# Side-chain changes in a nanobody against a cytidyltransferase-like protein

A lysine on a helix of the target, a cytidyltransferase-like domain-containing protein, sits at the centre of the modelled site. The starting nanobody surrounds it with packing contacts, a hydrogen bond and a salt bridge.

Target sequence: MMNPLERLNALPEEITRTFHSDFLFLIGPDNIQHFPVRHWTHEQKLQELTKRFDHSLMVTTWQEHEVIYSPELPVFALIPKNINKK

Starting nanobody: QVKLQQSGGGLVQPGGSLRLSCAASESIKSRNAMGWYRQAPGNQRELVATITSRGRIIYADSVKGRFTISRDNAKNTVYLQMNNLEPGDTAVYYCNLDIYYSVFDSDDYWGQGTQVTVSS

Structure prediction before any mutation:
């Protein structure tokens, strides 16, 4: 059974270094997609993920980044923390 | 190519009600979401309400308890019942259809827009 934290821990640092708060990342078993969300509220991000996943969503954290997933789906989302916060 | 035809809208006094309808030109077999966004002058388009093909419903916080979205899959039509309207609800309302071929791949479609004006 896939676990989003295990999958994130297995990613190369070259990829995880790209996690930036201007983007929202969709992470699948064979594909990573990102799209710009710099001016989105957190509500807007959740609205988009709810539409796109169309499943019950669970929330967890990886290295202080918010991770949103469904146990029924092989794709999850990562919302990077704002690196400019103190 | 899917087309969206909107109906409803108009001028209403505060506290009044309106019902919006939006029909898709064909049935959608893929996962999808149908709903409504609105845009007032000088503002960005914002989500009002949407209903997914699996029946999940999302409302903007500003309309919860006042607006009700529903869907008639036999008619490929989504409805927005807007009650207790306020001047802040004044906007052009756009029907939206998002079709998801996967979590990664999607298309979006938009209706022509209808004006809703809440004024005494």
């Amino acid at each position: 059974m896939m676990n989003p934290l295990e999958r994130l821990n297995a990613l190369p640092e070259e990829i995880t270094r790209t996690f930036h708060s201007d983007f929202l990342f969709l992470i699948g078993p064979d594909n990573i997609q990102h799209f710009p969300v710099r001016h989105w509220t957190h509500e807007q991000k959740l609205q988009e993920l709810t539409k796109r996943f169309d499943h019950s969503l669970m929330v967890t954290t990886w290295q202080e980044h918010e991770v949103i997933y469904s146990p029924e789906l092989p794709v999850f989302a990562l919302i990077p923390k704002n690196i400019n916060k103190k | 190519q899917v087309k969206l035809q909107q109906s409803g809208g108009g001028l209403v006094q505060p506290g009044g009600s309106l019902r919006l309808s939006c029909a898709a030109s064909e049935s959608i077999k893929s996962r999808n979401a149908m709903g409504w966004y609105r845009q007032a002058p000088g503002n960005q388009r914002e989500l009002v309400a949407t209903i997914t093909s699996r029946g999940r419903i999302i409302y903007a916080d500003s309309v919860k308890g006042r607006f009700t979205i529903s869907r008639d899959n036999a008619k490929n039509t989504v409805y927005l019942q807007m009650n207790n309207l306020e001047p802040g609800d004044t906007a052009v309302y756009y029907c939206n259809l998002d079709i998801y071929y996967s979590v990664f791949d999607s298309d979006d479609y938009w209706g022509q827009g209808t004006q809703v004006t809440v004024s005494s």

Residues are numbered sequentially along each chain, without an antibody scheme, and this lysine is target K51. All structures and binding outcomes are computational estimates, and none has been measured.

## Trial 1: R31N

Binder R31, in CDR1, hydrogen-bonds to the backbone of target R52. The prediction is that R31N leaves binding about unchanged. The asparagine makes no lasting target contact, which suggests that the original bond contributes little. The mutation is not kept.

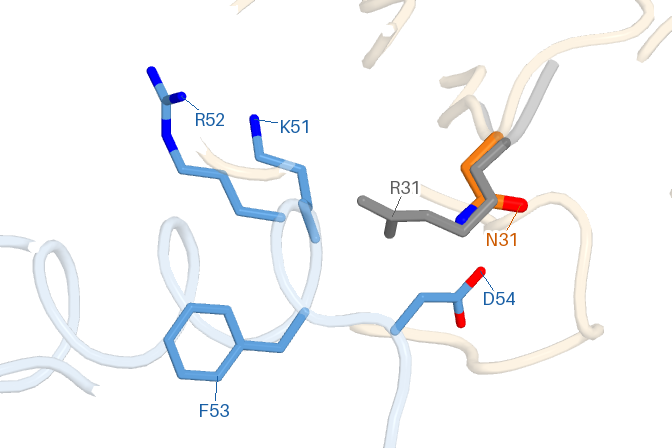
R31N beside target K51, R52, F53 and D54, with the old side chain gray, the new one orange and target residues blue. The close-ups each come from a single predicted structure, whose polar contacts are dashed; the description keeps to bonds found in a majority of the models.

## Trial 2: R31K+R54G+I58T

R31K accompanies two CDR2 mutations. Binder R54 lies against target D54 and bonds to it through its own backbone, while binder I58 rests on target Q47 and T50. The variant's predicted engagement fades, and it is discarded. No reliable pose emerges; the smaller CDR2 side chains may give up useful packing.

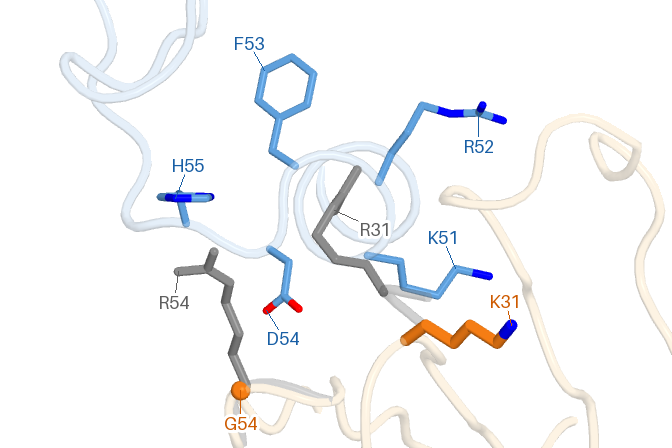
R31K and R54G, overlaid on the earlier pose, near target K51 through H55.

## Trial 3: T50D+D98E+V103D

Binder T50 (CDR2) touches target K51, with which binder D98 (CDR3) forms a salt bridge. Binder V103, also in CDR3, nestles against target R52, F53 and V75. The variant is predicted to bind less strongly than the best design so far and is dropped. Its placement is uncertain. Burying aspartate against nonpolar residues is one plausible cost, though the mutations are not separated.

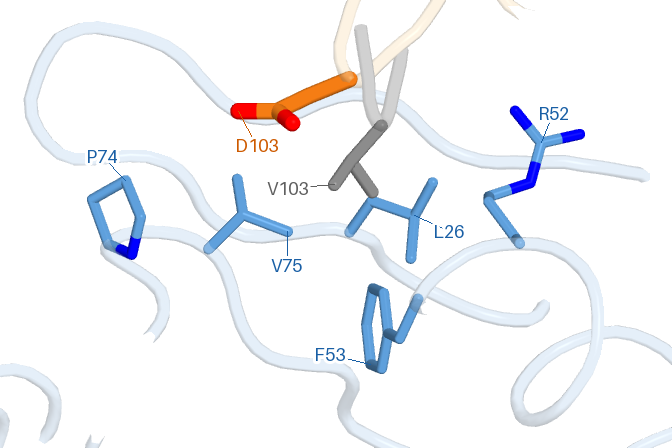
V103D near target L26, R52, F53 and V75.

## Trial 4: R54Y

Tyrosine replaces binder R54, the CDR2 arginine lying against target D54. The mutation is expected to weaken binding, so arginine stays. The variant has no dependable pose, but a flexible, positive side chain probably suits the acidic target residue better than a neutral ring does.

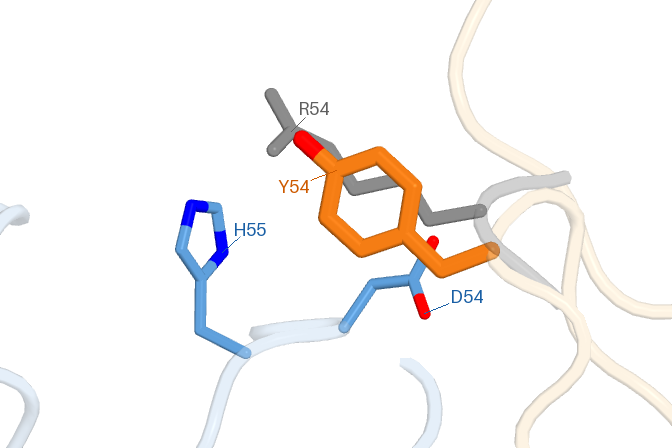
R54Y beside target D54 and H55.

## Trial 5: Y100F+S106N

In CDR3, binder Y100 leans on target K51 and R52, and binder S106 grazes the same arginine. Modelled engagement declines, and neither mutation is retained. Without a trustworthy pose, the contacts cannot show whether the lost hydroxyl or the added amide is responsible.

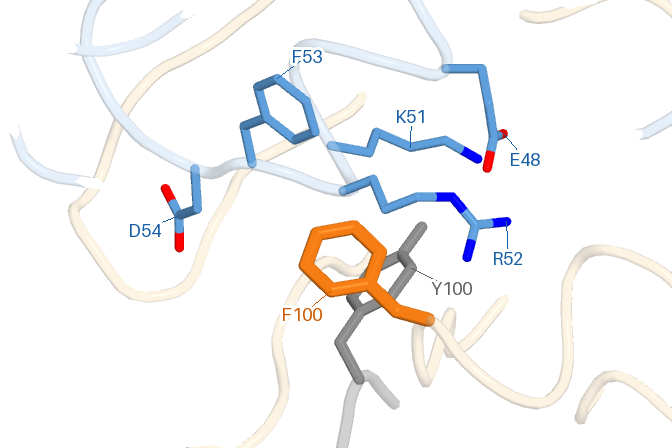
Y100F, overlaid on the earlier pose, near target E48, K51 and R52.

## Trial 6: R56Y+F104R

Binder R56 (CDR2) runs along target D54, H55 and S56, hydrogen-bonding to the serine. Binder F104 (CDR3) covers target L26, G28, N31, Q33 and V75. The variant is computed to engage less strongly than the best design so far and is set aside. Its pose is unresolved. Removing a positive charge near aspartate and placing one on a partly nonpolar patch could both be costly.

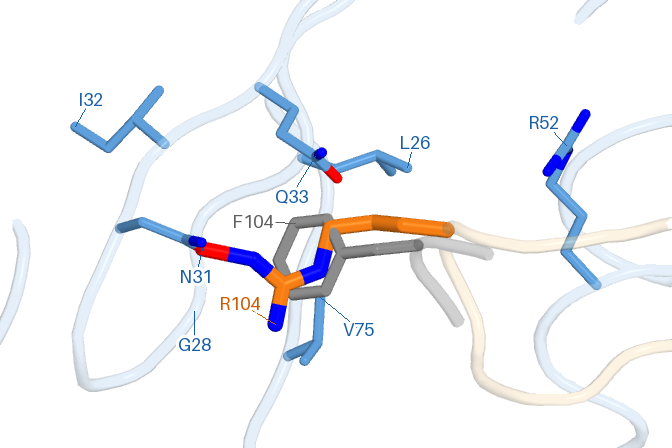
F104R among target L26, G28, N31, Q33 and V75.

## Trial 7: F104W

This mutation enlarges the binder ring that covers the patch around target L26 and V75. Binding is predicted to stay about the same. Tryptophan keeps the earlier contacts and also reaches target I27, so the patch appears to accept a larger aromatic without rewarding it. Phenylalanine is retained.

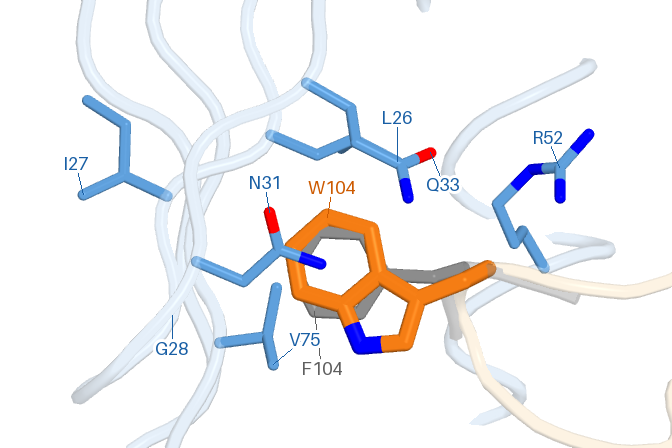
F104W among target L26, I27, G28, N31, Q33 and V75.

## Trial 8: V103I

Binder V103 contacts target R52, F53 and V75, and its backbone hydrogen-bonds to that arginine. With V103I, predicted engagement intensifies. Isoleucine keeps the same partners and the backbone bond, so its extra carbon probably fills the largely nonpolar space more completely. This variant becomes the best design so far.

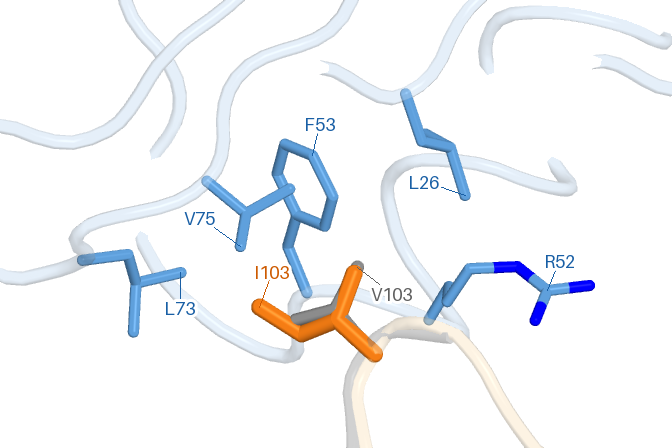
V103I among target L26, R52, F53, L73 and V75.

## Trial 9: D98E

D98E lengthens the binder acid that pairs with target K51 and lies near the like-charged target E48. The variant is predicted to bind far less strongly than the best design so far and is not kept. No reliable pose is found. Among its present neighbours, the longer side chain may struggle to reach the lysine while avoiding the target glutamate.

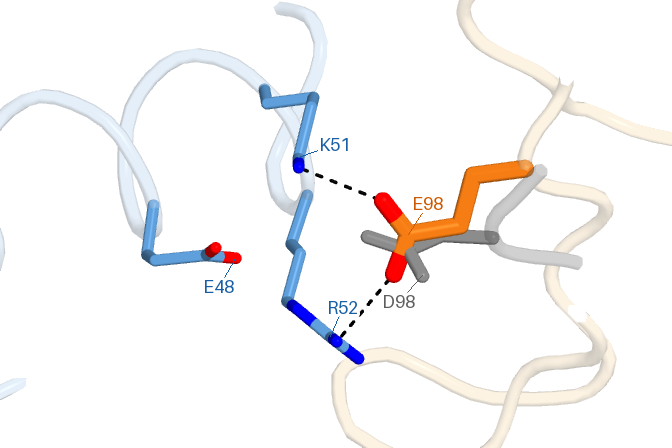
D98E near target E48, K51 and R52.

## Trial 10: I58E+I103K

Charges replace two binder isoleucines: I58, against target Q47 and T50, and I103, against target R52, F53 and V75. The prediction is that the pair greatly weakens binding, and both isoleucines stay. The variant cannot be placed with confidence. Either mutation may trade hydrophobic packing for the cost of stripping water from a charge.

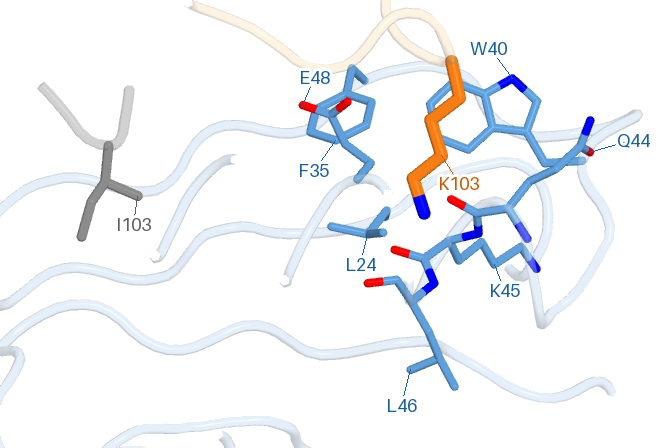
I103K, overlaid on the earlier pose, with target L24, F35, W40, Q44 and E48.

## Trial 11: Y59I

Binder Y59, in CDR2, has no persistent target contact. With Y59I, modelled engagement remains roughly steady. The isoleucine also lacks a stable partner, which may explain the indifference, although neighbouring binder I58 gains contact with target K51. The best design so far is unchanged.

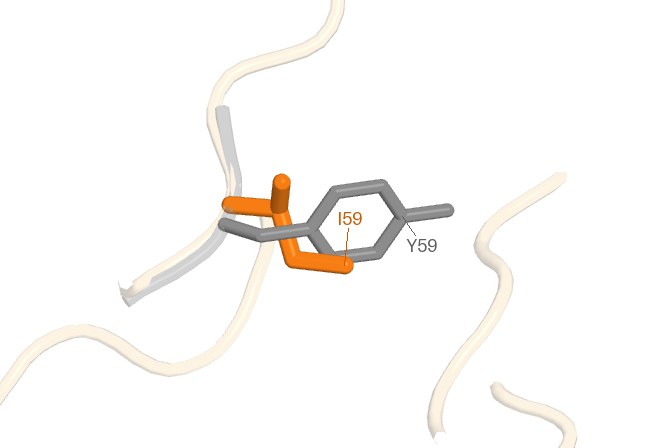
Y59I, with no target residue close enough to draw.

## Trial 12: Y59R+I103D

Arginine replaces the peripheral binder Y59, and aspartate replaces binder I103 beside target R52, F53 and V75. Computed binding is much weaker than for the best design so far, and the variant is dropped. Its pose is uncertain. A carboxylate against phenylalanine and valine is a likely liability, but Y59R may contribute.

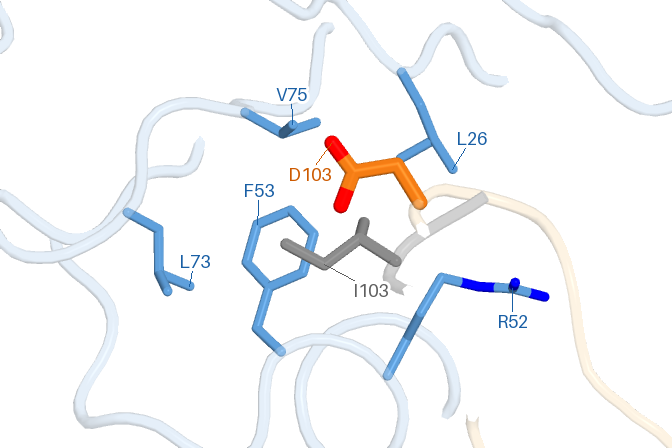
I103D, overlaid on the earlier pose, near target R52, F53, L73 and V75.

## Trial 13: S106D

Binder S106 only brushes target R52. S106D is expected to weaken binding sharply, so serine stays. No dependable pose results, and the contacts do not explain the loss. A nearby target arginine is evidently no guarantee that an added acid helps.

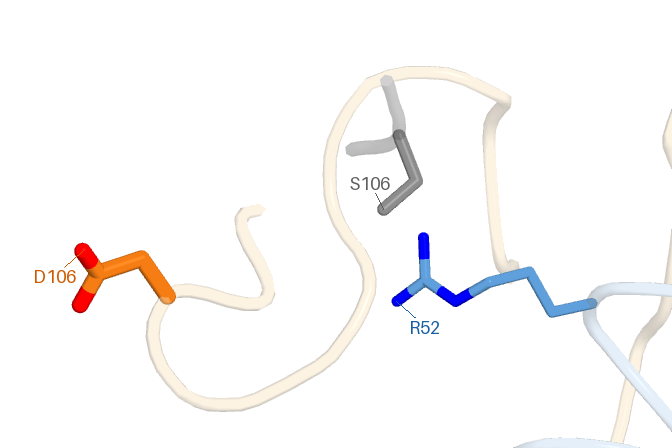
S106D, overlaid on the earlier pose, beside target R52.

## Trial 14: T52I+D98E+Y100R

Binder T52 (CDR2) touches and hydrogen-bonds to target D54. Binder D98 pairs with target K51, and binder Y100 rests on target K51 and R52. Predicted engagement intensifies, and all three mutations are carried forward.

Binder I52 keeps the packing without the hydrogen bond, E98 keeps the salt bridge, and R100 lies against target R52 despite their like charges. Elsewhere, binder I58 gains contact with target K51 as binder A33 loses it, and binder D61 settles against target E43. Binder R56 exchanges its packing on target H55 and its bond to target S56 for a bond to the H55 backbone.

Because D98E alone is strongly unfavorable, its effect appears to depend on its neighbours. Binder R100 might offset or position the glutamate's charge, but no single mutation can be credited.

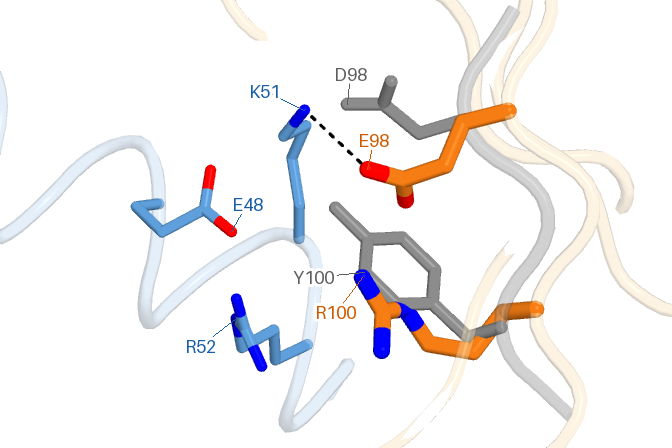
Y100R and D98E near target E48, K51 and R52.

## Trial 15: R31Y+I103F+F104Q

Binder R31 now forms a salt bridge with target D54 as well as bonding to the target R52 backbone. Binder I103 and F104 cover the surface around target F53, V75 and L26. The variant is predicted to engage far less strongly than the best design so far and is discarded. With no reliable pose, crowding at binder position 103, loss of the ring at 104 and loss of the salt bridge all remain possible causes.

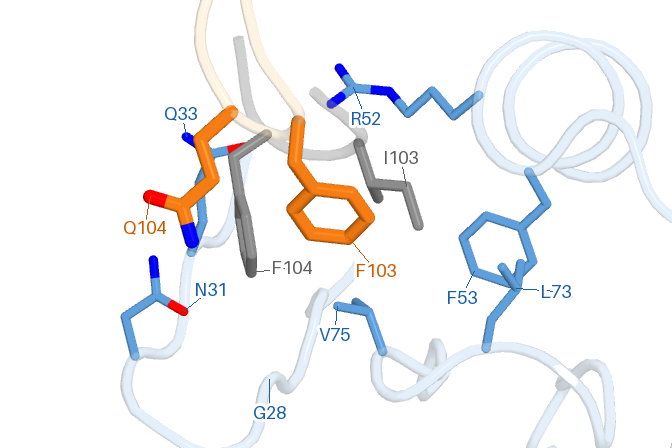
F104Q and I103F, overlaid on the earlier pose, near target N31, Q33, F53 and V75.

## Trial 16: R100W+I103W+F104Y

In CDR3, binder R100 touches target R52, binder I103 meets target R52, F53 and V75, and binder F104 meets target L26, N31, Q33 and V75. The prediction is that the combination weakens binding, and it is not kept.

Binder W100 lies on target K51 and R52. Binder W103 keeps its backbone bond but trades packing on target R52 for L73, and binder Y104 adds hydrogen bonds to the backbones of target G28 and N31. Binder R45, I52 and E98 gain contacts with target Q44, K51 and R52, respectively, while binder D61 loses its bond and packing with target E43. The bulkier loop may shift the whole nanobody, at a cost that the new contacts do not repay.

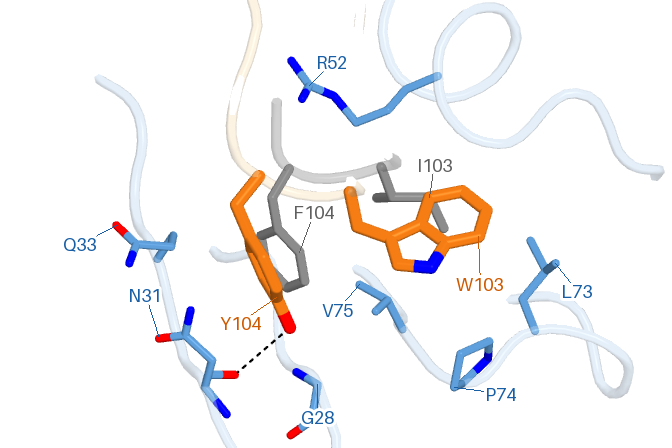
F104Y and I103W near target G28, N31, R52, L73 and V75.

## Trial 17: N32T+Y59I

Binder N32 (CDR1) has no stable target contact, and binder Y59 now grazes target E43 and Q47. Modelled engagement strengthens, and both mutations are kept. Binder T32 likewise has no steady partner, and I59 only skims target E43. Binder I52 gains contact with target K51, while binder R56 returns to packing against target H55 and loses its bond to that backbone.

The benefit is probably indirect, perhaps through loop shape. Y59I alone is neutral in an earlier background, but that does not isolate N32T as the cause here.

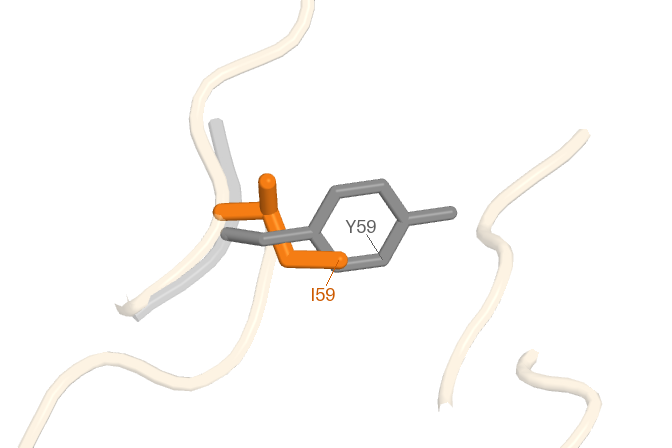
Y59I, with no target residue near enough to appear.

## Trial 18: R56P+I58T+R100Y

Binder R56 lies along target D54 and H55, forming a salt bridge with the aspartate. Binder I58 spans target Q47, T50 and K51, and binder R100 touches target R52. The variant is computed to bind far less strongly than the best design so far and is dropped. Its placement is unresolved. Proline removes a charge and may distort CDR2, threonine offers less nonpolar surface, and tyrosine restores the binder E98 and Y100 pairing of trial 9.

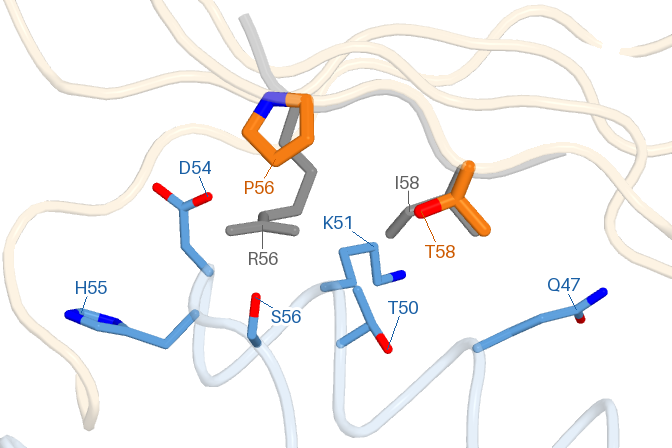
R56P and I58T, overlaid on the earlier pose, near target Q47, T50, K51, D54 and H55.

## The resulting design

The best design overall comes from trial 17 and carries N32T+T52I+Y59I+D98E+Y100R+V103I. Its predicted binding is far better than that of the starting nanobody, and its interface is modelled with confidence.

Final sequence: QVKLQQSGGGLVQPGGSLRLSCAASESIKSRTAMGWYRQAPGNQRELVATIISRGRIIIADSVKGRFTISRDNAKNTVYLQMNNLEPGDTAVYYCNLEIRYSIFDSDDYWGQGTQVTVSS

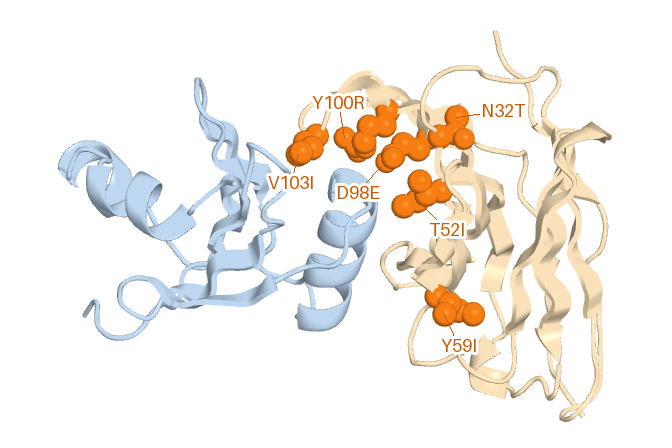
The final complex, with the target pale blue, the binder pale orange and side chains that differ from the start as orange spheres.

## What the predictions favor

On the surface around target L26, F53 and V75, the predictions favor an aliphatic and an aromatic residue side by side in CDR3. Isoleucine at binder position 103 gives the only gain traced to a single mutation, and phenylalanine or tryptophan serves at 104.

Around target K51, they favor an acid at binder position 98, a hydrogen bond from framework Y37, and nonpolar packing from binder A33, I52 and I58. Glutamate at 98 is favored only in the company of I52 and R100. At target D54, they favor positive partners, with binder R54 and R56 both forming salt bridges in the final model. Binder positions 31 and 59 tolerate at least some change.

The predictions argue against R54Y, S106D and D98E on its own. They also disfavor charged or aromatic residues at binder position 103, nonaromatic polar residues at 104 and polar residues at 58, although that evidence comes only from combined mutations.